A minibinder against a halobacterial DUF35 protein

A methionine on a β-strand, with valines close by, gave this site its hydrophobic centre. The target was a DUF35 domain-containing protein from Halobacteria, and the binder a 69-residue miniprotein. All structures and outcomes here were computed, not measured, and real binding may differ.

Target sequence: MSAQDDIELPETLSYHDWAAAVREGQLLGQSCNDCDHVGGVPSGACQECGGRDLTTVELPTTGTVYTETTINVPPEGFQERGYQVVVVDLGDARVMARIVGEHVDIGDDVSLSGFIDTDDDHPAPTFEPDD

Starting binder: DERRRRFLEAMRIIAENMRAMAEGKGATVDIEEKPDGSFEVTITPEDGKRPPRLLLLFKDDRIEFRPLN

Co-folded model of the target and the binder:
Amino acid sequence: MSAQDDIELPETLSYHDWAAAVREGQLLGQSCNDCDHVGGVPSGACQECGGRDLTTVELPTTGTVYTETTINVPPEGFQERGYQVVVVDLGDARVMARIVGEHVDIGDDVSLSGFIDTDDDHPAPTFEPDD
Amino acid sequence: DERRRRFLEAMRIIAENMRAMAEGKGATVDIEEKPDGSFEVTITPEDGKRPPRLLLLFKDDRIEFRPLN
Repeated sequence: MSAQDDIELPETLSYHDWAAAVREGQLLGQSCNDCDHVGGVPSGACQECGGRDLTTVELPTTGTVYTETTINVPPEGFQERGYQVVVVDLGDARVMARIVGEHVDIGDDVSLSGFIDTDDDHPAPTFEPDD
Repeated sequence: DERRRRFLEAMRIIAENMRAMAEGKGATVDIEEKPDGSFEVTITPEDGKRPPRLLLLFKDDRIEFRPLN
């Protein structure tokens, strides 16, 4: 726990940095200094305003389900089916994640529970219901 | 209305997540929002092979993925 005060966020958030953080139970995002939008995945420009002045931030790992869907017909190249994909509202940011454990509904409280390697070391963050 | 706005925001977030993952592998992603509110996503791998296409659509308060072969 003492290393938390020594955490230095990368100045530029790469996908590699984002993925490494997910594997350690951490969610990184980017705050736009032009419009204050916070994105949950690496990007070269703000998804809302197109600004390039982005600051890497650590995101909360608990939130509420904003939307949910069940993947019954996966895209070609994805082998898993019958799983829930959600957008989780973390407060300032909303992130895509998979649900493990019991099915969730919009408004349910969820917490980051880990990750699933989907393809060649590309971790998908997993959340699970808080009760 | 506000329900449609929530849906469109969620679809945008999902599409950008897919873009980030694909670009991490050196692929490019083209996303086209259609007038009916669906999204057509084309992922072009680094080697330029025939790209997979899929349709993201909102139906019955759920998001569906439908391959376009």

The binder laid its first helix across that methionine, Met96, and the target's Val41 and Val87, while its fourth strand ran beside target residues Glu68 to Pro75. Each trial altered the best design so far, called the parent sequence.

The first trial made Phe7→His at a helix position with no consistent target contact. The substitution made for an essentially unchanged binder in the prediction and was not kept. His7 only grazed the target's Thr67, Glu68 and Thr69, probably too lightly to matter.

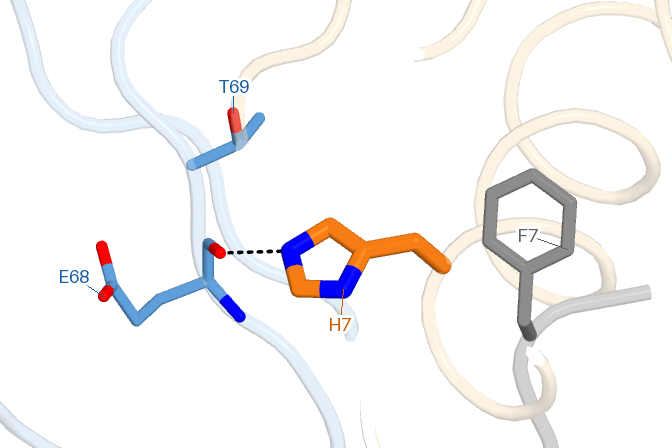
Phe7→His near target Glu68 and Thr69, with the old side chain gray, the new one orange and target residues blue. These views use one predicted model apiece and draw its polar contacts as dashes; the text counts only contacts that most of the models share.

Trial 2 paired Arg62→Val with Ile63→Thr on the fourth strand. Arg62 had formed a salt bridge with target Glu68, and Ile63 had lain against Thr69, hydrogen-bonding to it through the backbone. Carrying both, the binder was predicted to bind much like the parent sequence, which stayed. Val62 met target Asn72, while Thr63 merely brushed Thr69, Ile71 and Val73. The original contacts seemed dispensable, unless the new ones compensated.

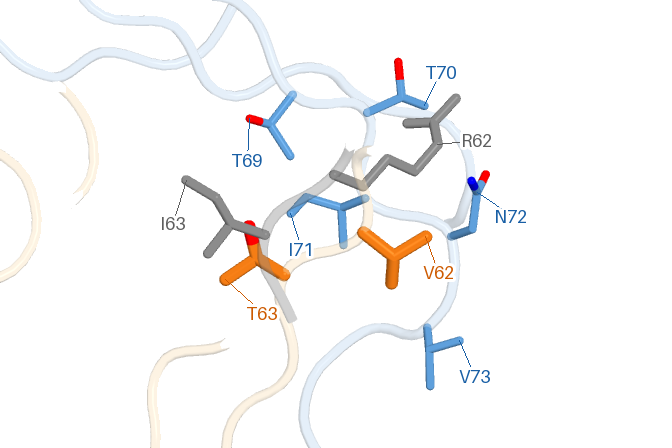
Arg62→Val and Ile63→Thr beside target Thr69 to Val73, with the old binder superposed on the new pose.

Trial 3 made Arg6→Val in the helix, where the arginine had rested on target Tyr66 and Thr67 and hydrogen-bonded to the Tyr66 backbone. The variant was expected to bind about as well and was set aside. Val6 kept only the packing against Tyr66, suggesting that the hydrogen bond added little.

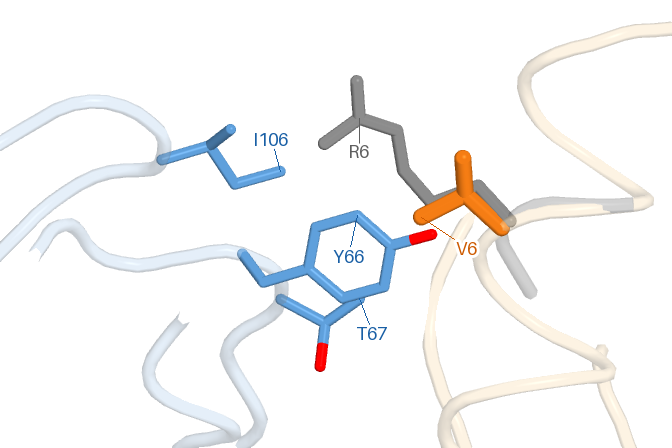
Arg6→Val with target Tyr66, Thr67 and Ile106.

Trial 4 combined Arg6→Trp, Asn17→Tyr and Gly24→Ile along the helix. On the target, Arg6 had engaged Tyr66 and Thr67, Asn17 had sat against Val41 and Met96, and Gly24 had just reached Tyr15. Computed binding was looser, and the parent sequence stood. The variant could not be placed reliably, leaving no contacts to interpret. Three larger side chains may have crowded the helix off the surface, but none could be blamed individually.

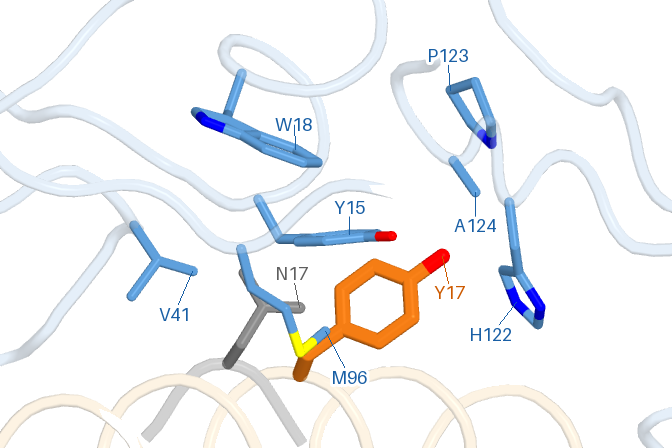
Asn17→Tyr among target residues including Tyr15, Trp18, Val41 and Met96.

Trial 5 made Pro67→Leu on the fourth strand, where the proline had touched target Val73. In predicted binding it was roughly a tie, so proline remained. Leu67 leaned on target Glu76 instead, apparently trading one peripheral contact for another.

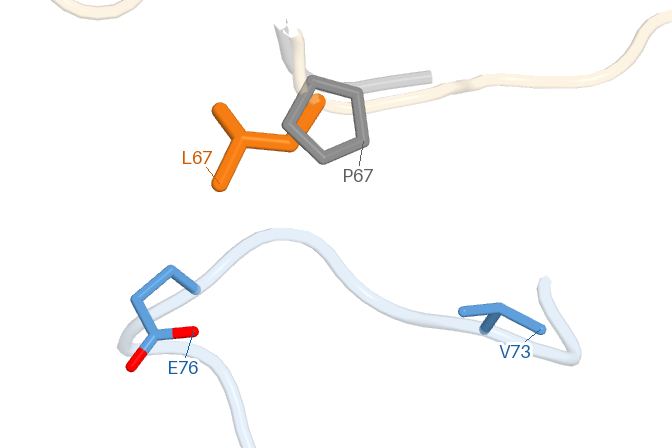
Pro67→Leu with target Val73 and Glu76.

Trial 6 brought together Phe7→His, Asn17→His and Lys25→Arg in the helix. Phe7 had lacked a regular partner, Asn17 had touched target Val41 and Met96, and Lys25 had paired with target Asp119 while resting on His122. The substitutions made for a better predicted binder, which became the parent sequence. On the target, His7 met Thr67, and Arg25 kept His122 but moved its salt bridge to Asp120. His17 retained the asparagine's contacts, adding Val95 and a hydrogen bond to the Met96 backbone. A ring that both packs and satisfies a backbone polar group plausibly suited this spot, although the trial could not apportion credit.

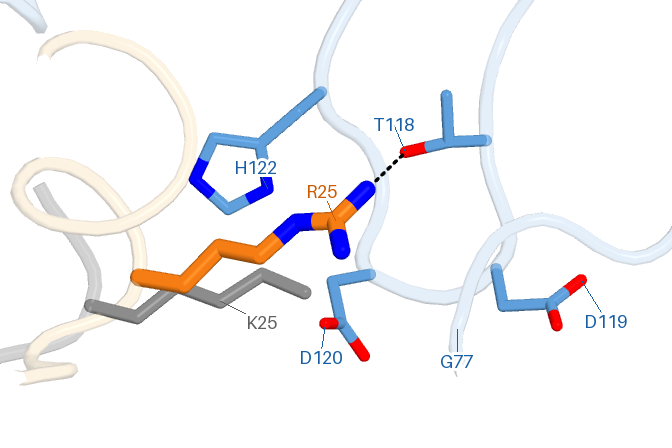
Lys25→Arg near target Asp119, Asp120 and His122.

Trial 7 made His17→Gln, replacing the ring that lay against target Val41, Val95 and Met96. With glutamine, the binder was predicted to bind worse than the parent sequence, so histidine stayed. Gln17 preserved the hydrogen bond to the Met96 backbone but lost Val95. The bond alone therefore seemed insufficient, and the ring's packing or rigidity probably counted too.

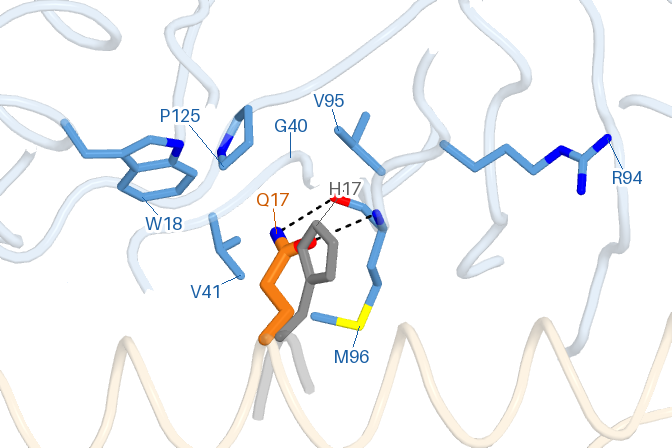
His17→Gln among target residues including Trp18, Val41, Val95 and Met96.

Trial 8 made Gly24→His at a helix position that had only skimmed target Tyr15 and His122. The variant was modelled as binding about equally well and was not adopted. His24 settled against Tyr15, so there appeared to be room for a side chain but little reward for this one.

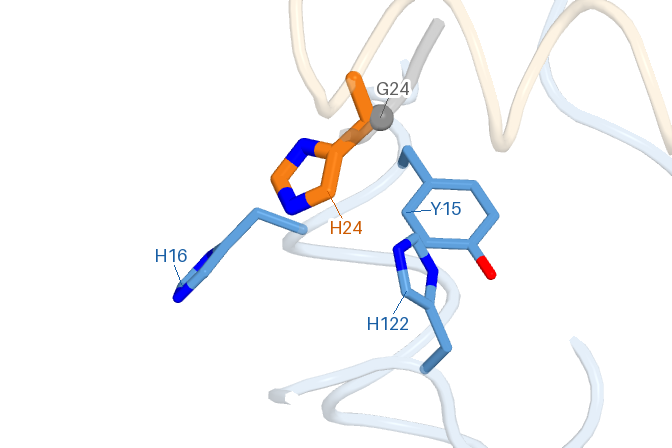
Gly24→His with target Tyr15, His16 and His122.

Trial 9 made Phe39→Ile on the binder's second strand, at a residue with no lasting target contact. Predicted binding was tighter, and Ile39 was carried forward. It did not engage the target either, so contacts left the gain unexplained. A β-branched residue may have suited the strand and the fold supporting the helix.

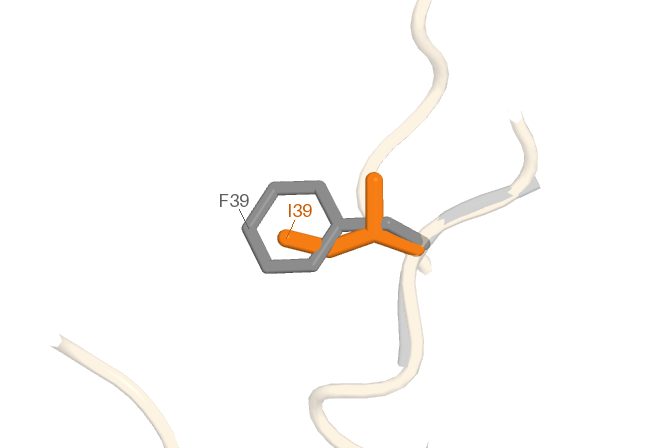
Phe39→Ile, with no target residue near enough to draw.

Trial 10 combined Arg6→Met, Ala10→Asn and His17→Phe. Arg6 and His17 had hydrogen-bonded to the target backbone at Tyr66 and Met96, respectively, and Ala10 had nestled against Thr67 and Val87. The predicted advantage went to the parent sequence by a wide margin. The binder shifted on the target: Met6 touched Tyr66, Asn10 left Val87 and hydrogen-bonded to Arg94, and Phe17 added Trp18 and Gly40 but could not hydrogen-bond to Met96. Elsewhere, binder Glu9 lost its hydrogen bond to Tyr66, Ile13 its packing with Val95, and Arg25 its packing with Asp120. A larger polar residue at position 10 or a nonpolar ring at 17 could have unseated the helix, though neither was tested alone.

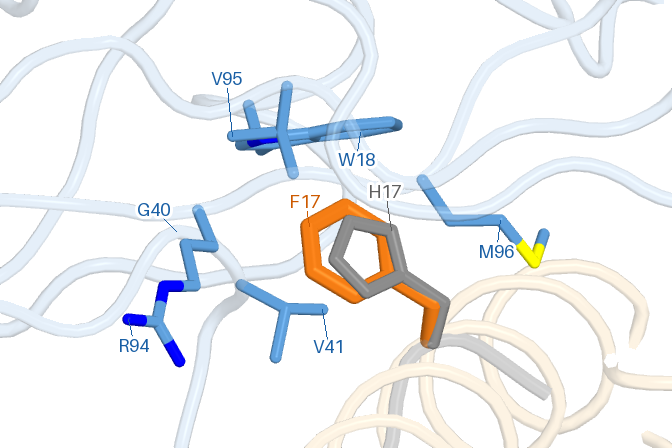
His17→Phe among target residues including Trp18, Gly40, Val41 and Met96.

Trial 11 made His7→Phe, Ile13→Lys and Gly24→Tyr. On the target, His7 had touched Thr67, Ile13 had covered Val87, Arg94 and Val95, and Gly24 had lain at the fringe of Tyr15 and His122. The set made for a far worse predicted binder and was dropped. No dependable binding arrangement emerged. Lys13 was the chemical suspect, bringing positive charge to two valines and an arginine, but the other substitutions could have contributed.

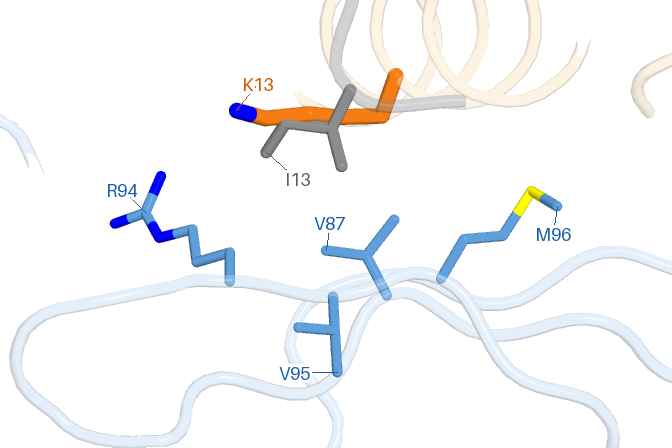
Ile13→Lys with target Val87, Arg94, Val95 and Met96.

Trial 12 made Ala20→Leu where the helix had presented a methyl group to target Val41. With leucine, the binder was expected to bind worse than the parent sequence, and alanine stayed. Leu20 reached target Tyr15, Trp18 and Pro42 as well as Val41, but binder Arg25 lost its packing and salt bridge with Asp120. The extra bulk probably nudged this end of the helix, costing more than the added contacts returned.

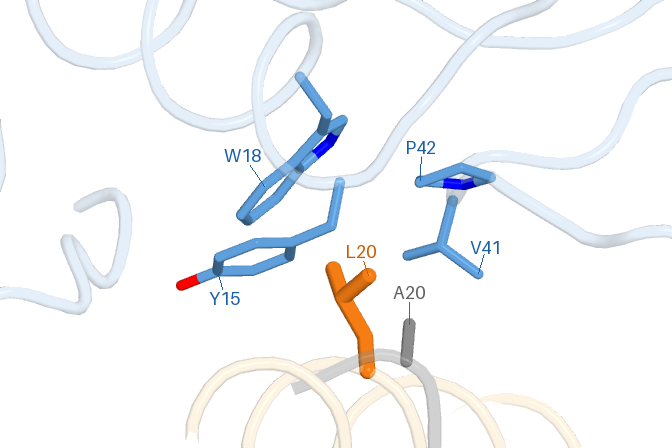
Ala20→Leu with target Tyr15, Trp18, Val41 and Pro42.

Trial 13 made Thr44→Ile at another second-strand position without a stable target partner. The variant was computed to bind better and became the parent sequence. Ile44 likewise stayed off the target, and binder Ile63 stopped packing against Thr69, so the interface offered no clear explanation. An effect on the binder's own packing was one possibility.

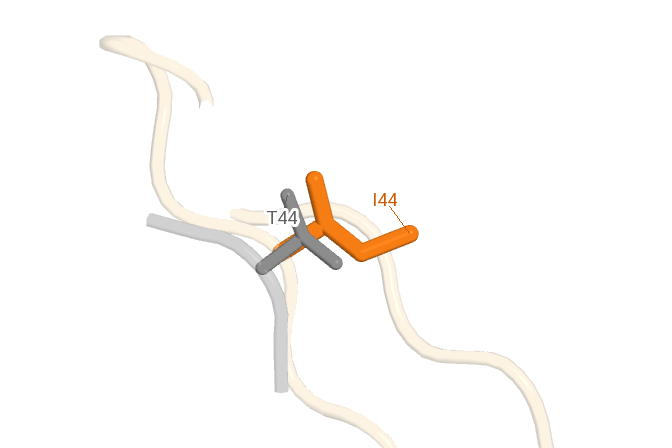
Thr44→Ile, with no target residue close enough to show.

Trial 14 paired Ile14→Phe in the helix with Phe65→Leu on the fourth strand. Ile14 had sat on target Val87 and Met96, and Phe65 on Thr69 and Ile71. Modelled binding was far looser, and neither was kept. Phe14 held Met96 but exchanged Val87 for Ile71, while Leu65 scarcely reached Val73. Binder His7 lost Thr67, Ile63 lost its backbone hydrogen bond to Thr69, and Arg25 switched its salt bridge to Asp119. Enlarging one hydrophobic residue and shrinking the other seemed to spoil the fit of both helix and strand, though their shares were unknown.

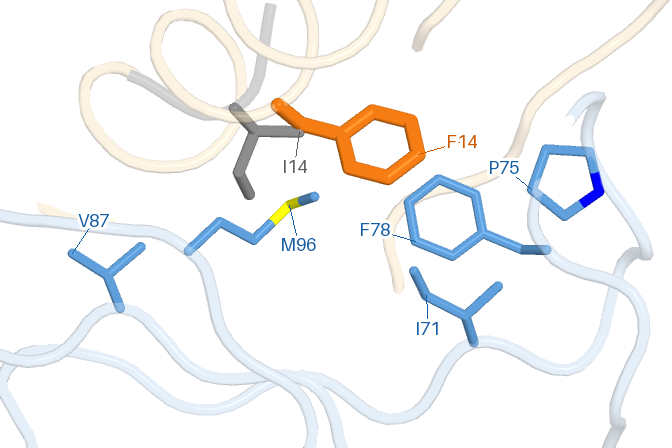
Ile14→Phe with target Ile71, Pro75, Phe78, Val87 and Met96.

Trial 15 shortened two helix side chains, with Glu9→Asp and Ile13→Val. Glu9 had hydrogen-bonded to target Tyr66 and formed a salt bridge with Arg94, while Ile13 had covered Val87, Arg94 and Val95. The predicted advantage went to the variant, and both were kept. Val13 retained those partners, whereas Asp9 hardly touched its own. Binder Ala10 gained Tyr66, Arg62 regained its salt bridge to Glu68, and Arg25 paired with Asp119 in place of Asp120. The shorter side chains may together have let the helix seat better, and the polar contacts of Glu9 appeared expendable.

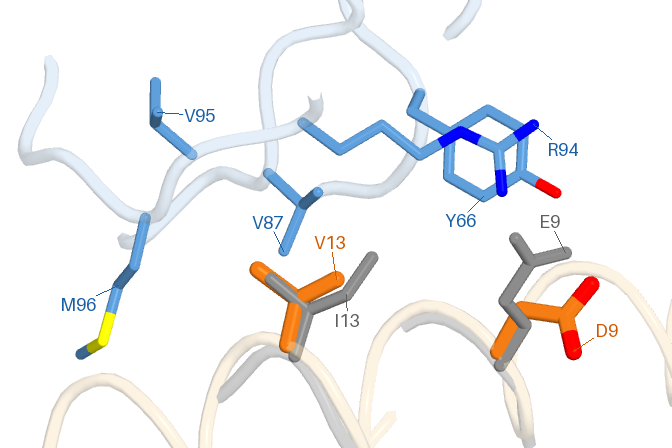
Glu9→Asp and Ile13→Val with target Tyr66, Val87, Arg94, Val95 and Met96.

Trial 16 made Glu46→Pro at a binder loop position with no persistent target contact. This left predicted binding about the same, and glutamate remained. Pro46 found no partner either, and any stiffening of the loop brought no evident benefit.

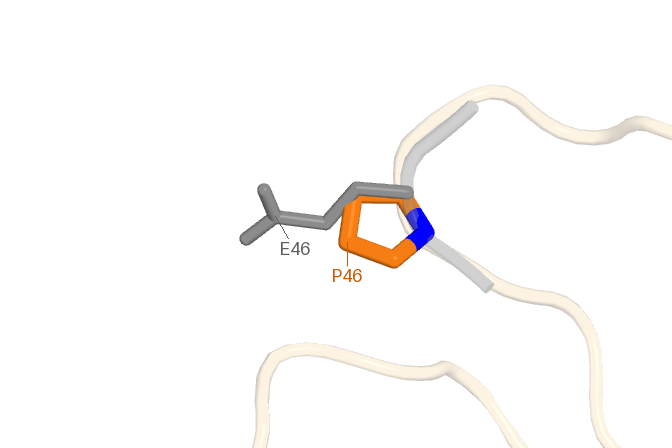
Glu46→Pro, with no target residue within drawing range.

The best design was thus the product of trial 15, carrying Phe7→His, Glu9→Asp, Ile13→Val, Asn17→His, Lys25→Arg, Phe39→Ile and Thr44→Ile. It was predicted to bind far better than the starting binder, through a confidently modelled interface.

Final binder: DERRRRHLDAMRVIAEHMRAMAEGRGATVDIEEKPDGSIEVTIIPEDGKRPPRLLLLFKDDRIEFRPLN

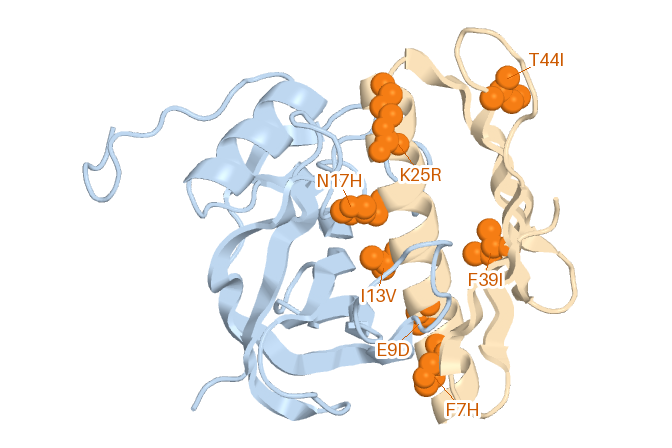
The final complex, with the target pale blue, the binder pale orange and side chains that differ from the start as orange spheres.

Overall, the predictions favored a helix presenting compact hydrophobic residues, Ala10, Val13, Ile14 and Ala20, to the target's Val87, Val95, Met96 and Val41. At binder position 17 they preferred histidine to glutamine, probably for its packing: in the final complex it lay against target Trp18, Val41 and Met96 without the earlier hydrogen bond. Around this centre, binder Arg6 met Tyr66, Met21 rested on Tyr15 and His122, Arg25 offered positive charge to Asp119, and Phe65 covered Thr69 and Ile71. Polar contacts from binder positions 6, 9, 62 and 63 seemed negotiable, while isoleucines at 39 and 44 helped from outside the interface. The predictions argued against leucine at 20 and, less certainly because the substitutions came in groups, against asparagine at 10, lysine at 13, phenylalanine at 14, phenylalanine or tyrosine at 17, and leucine at 65. They favored a close fit over extra bulk.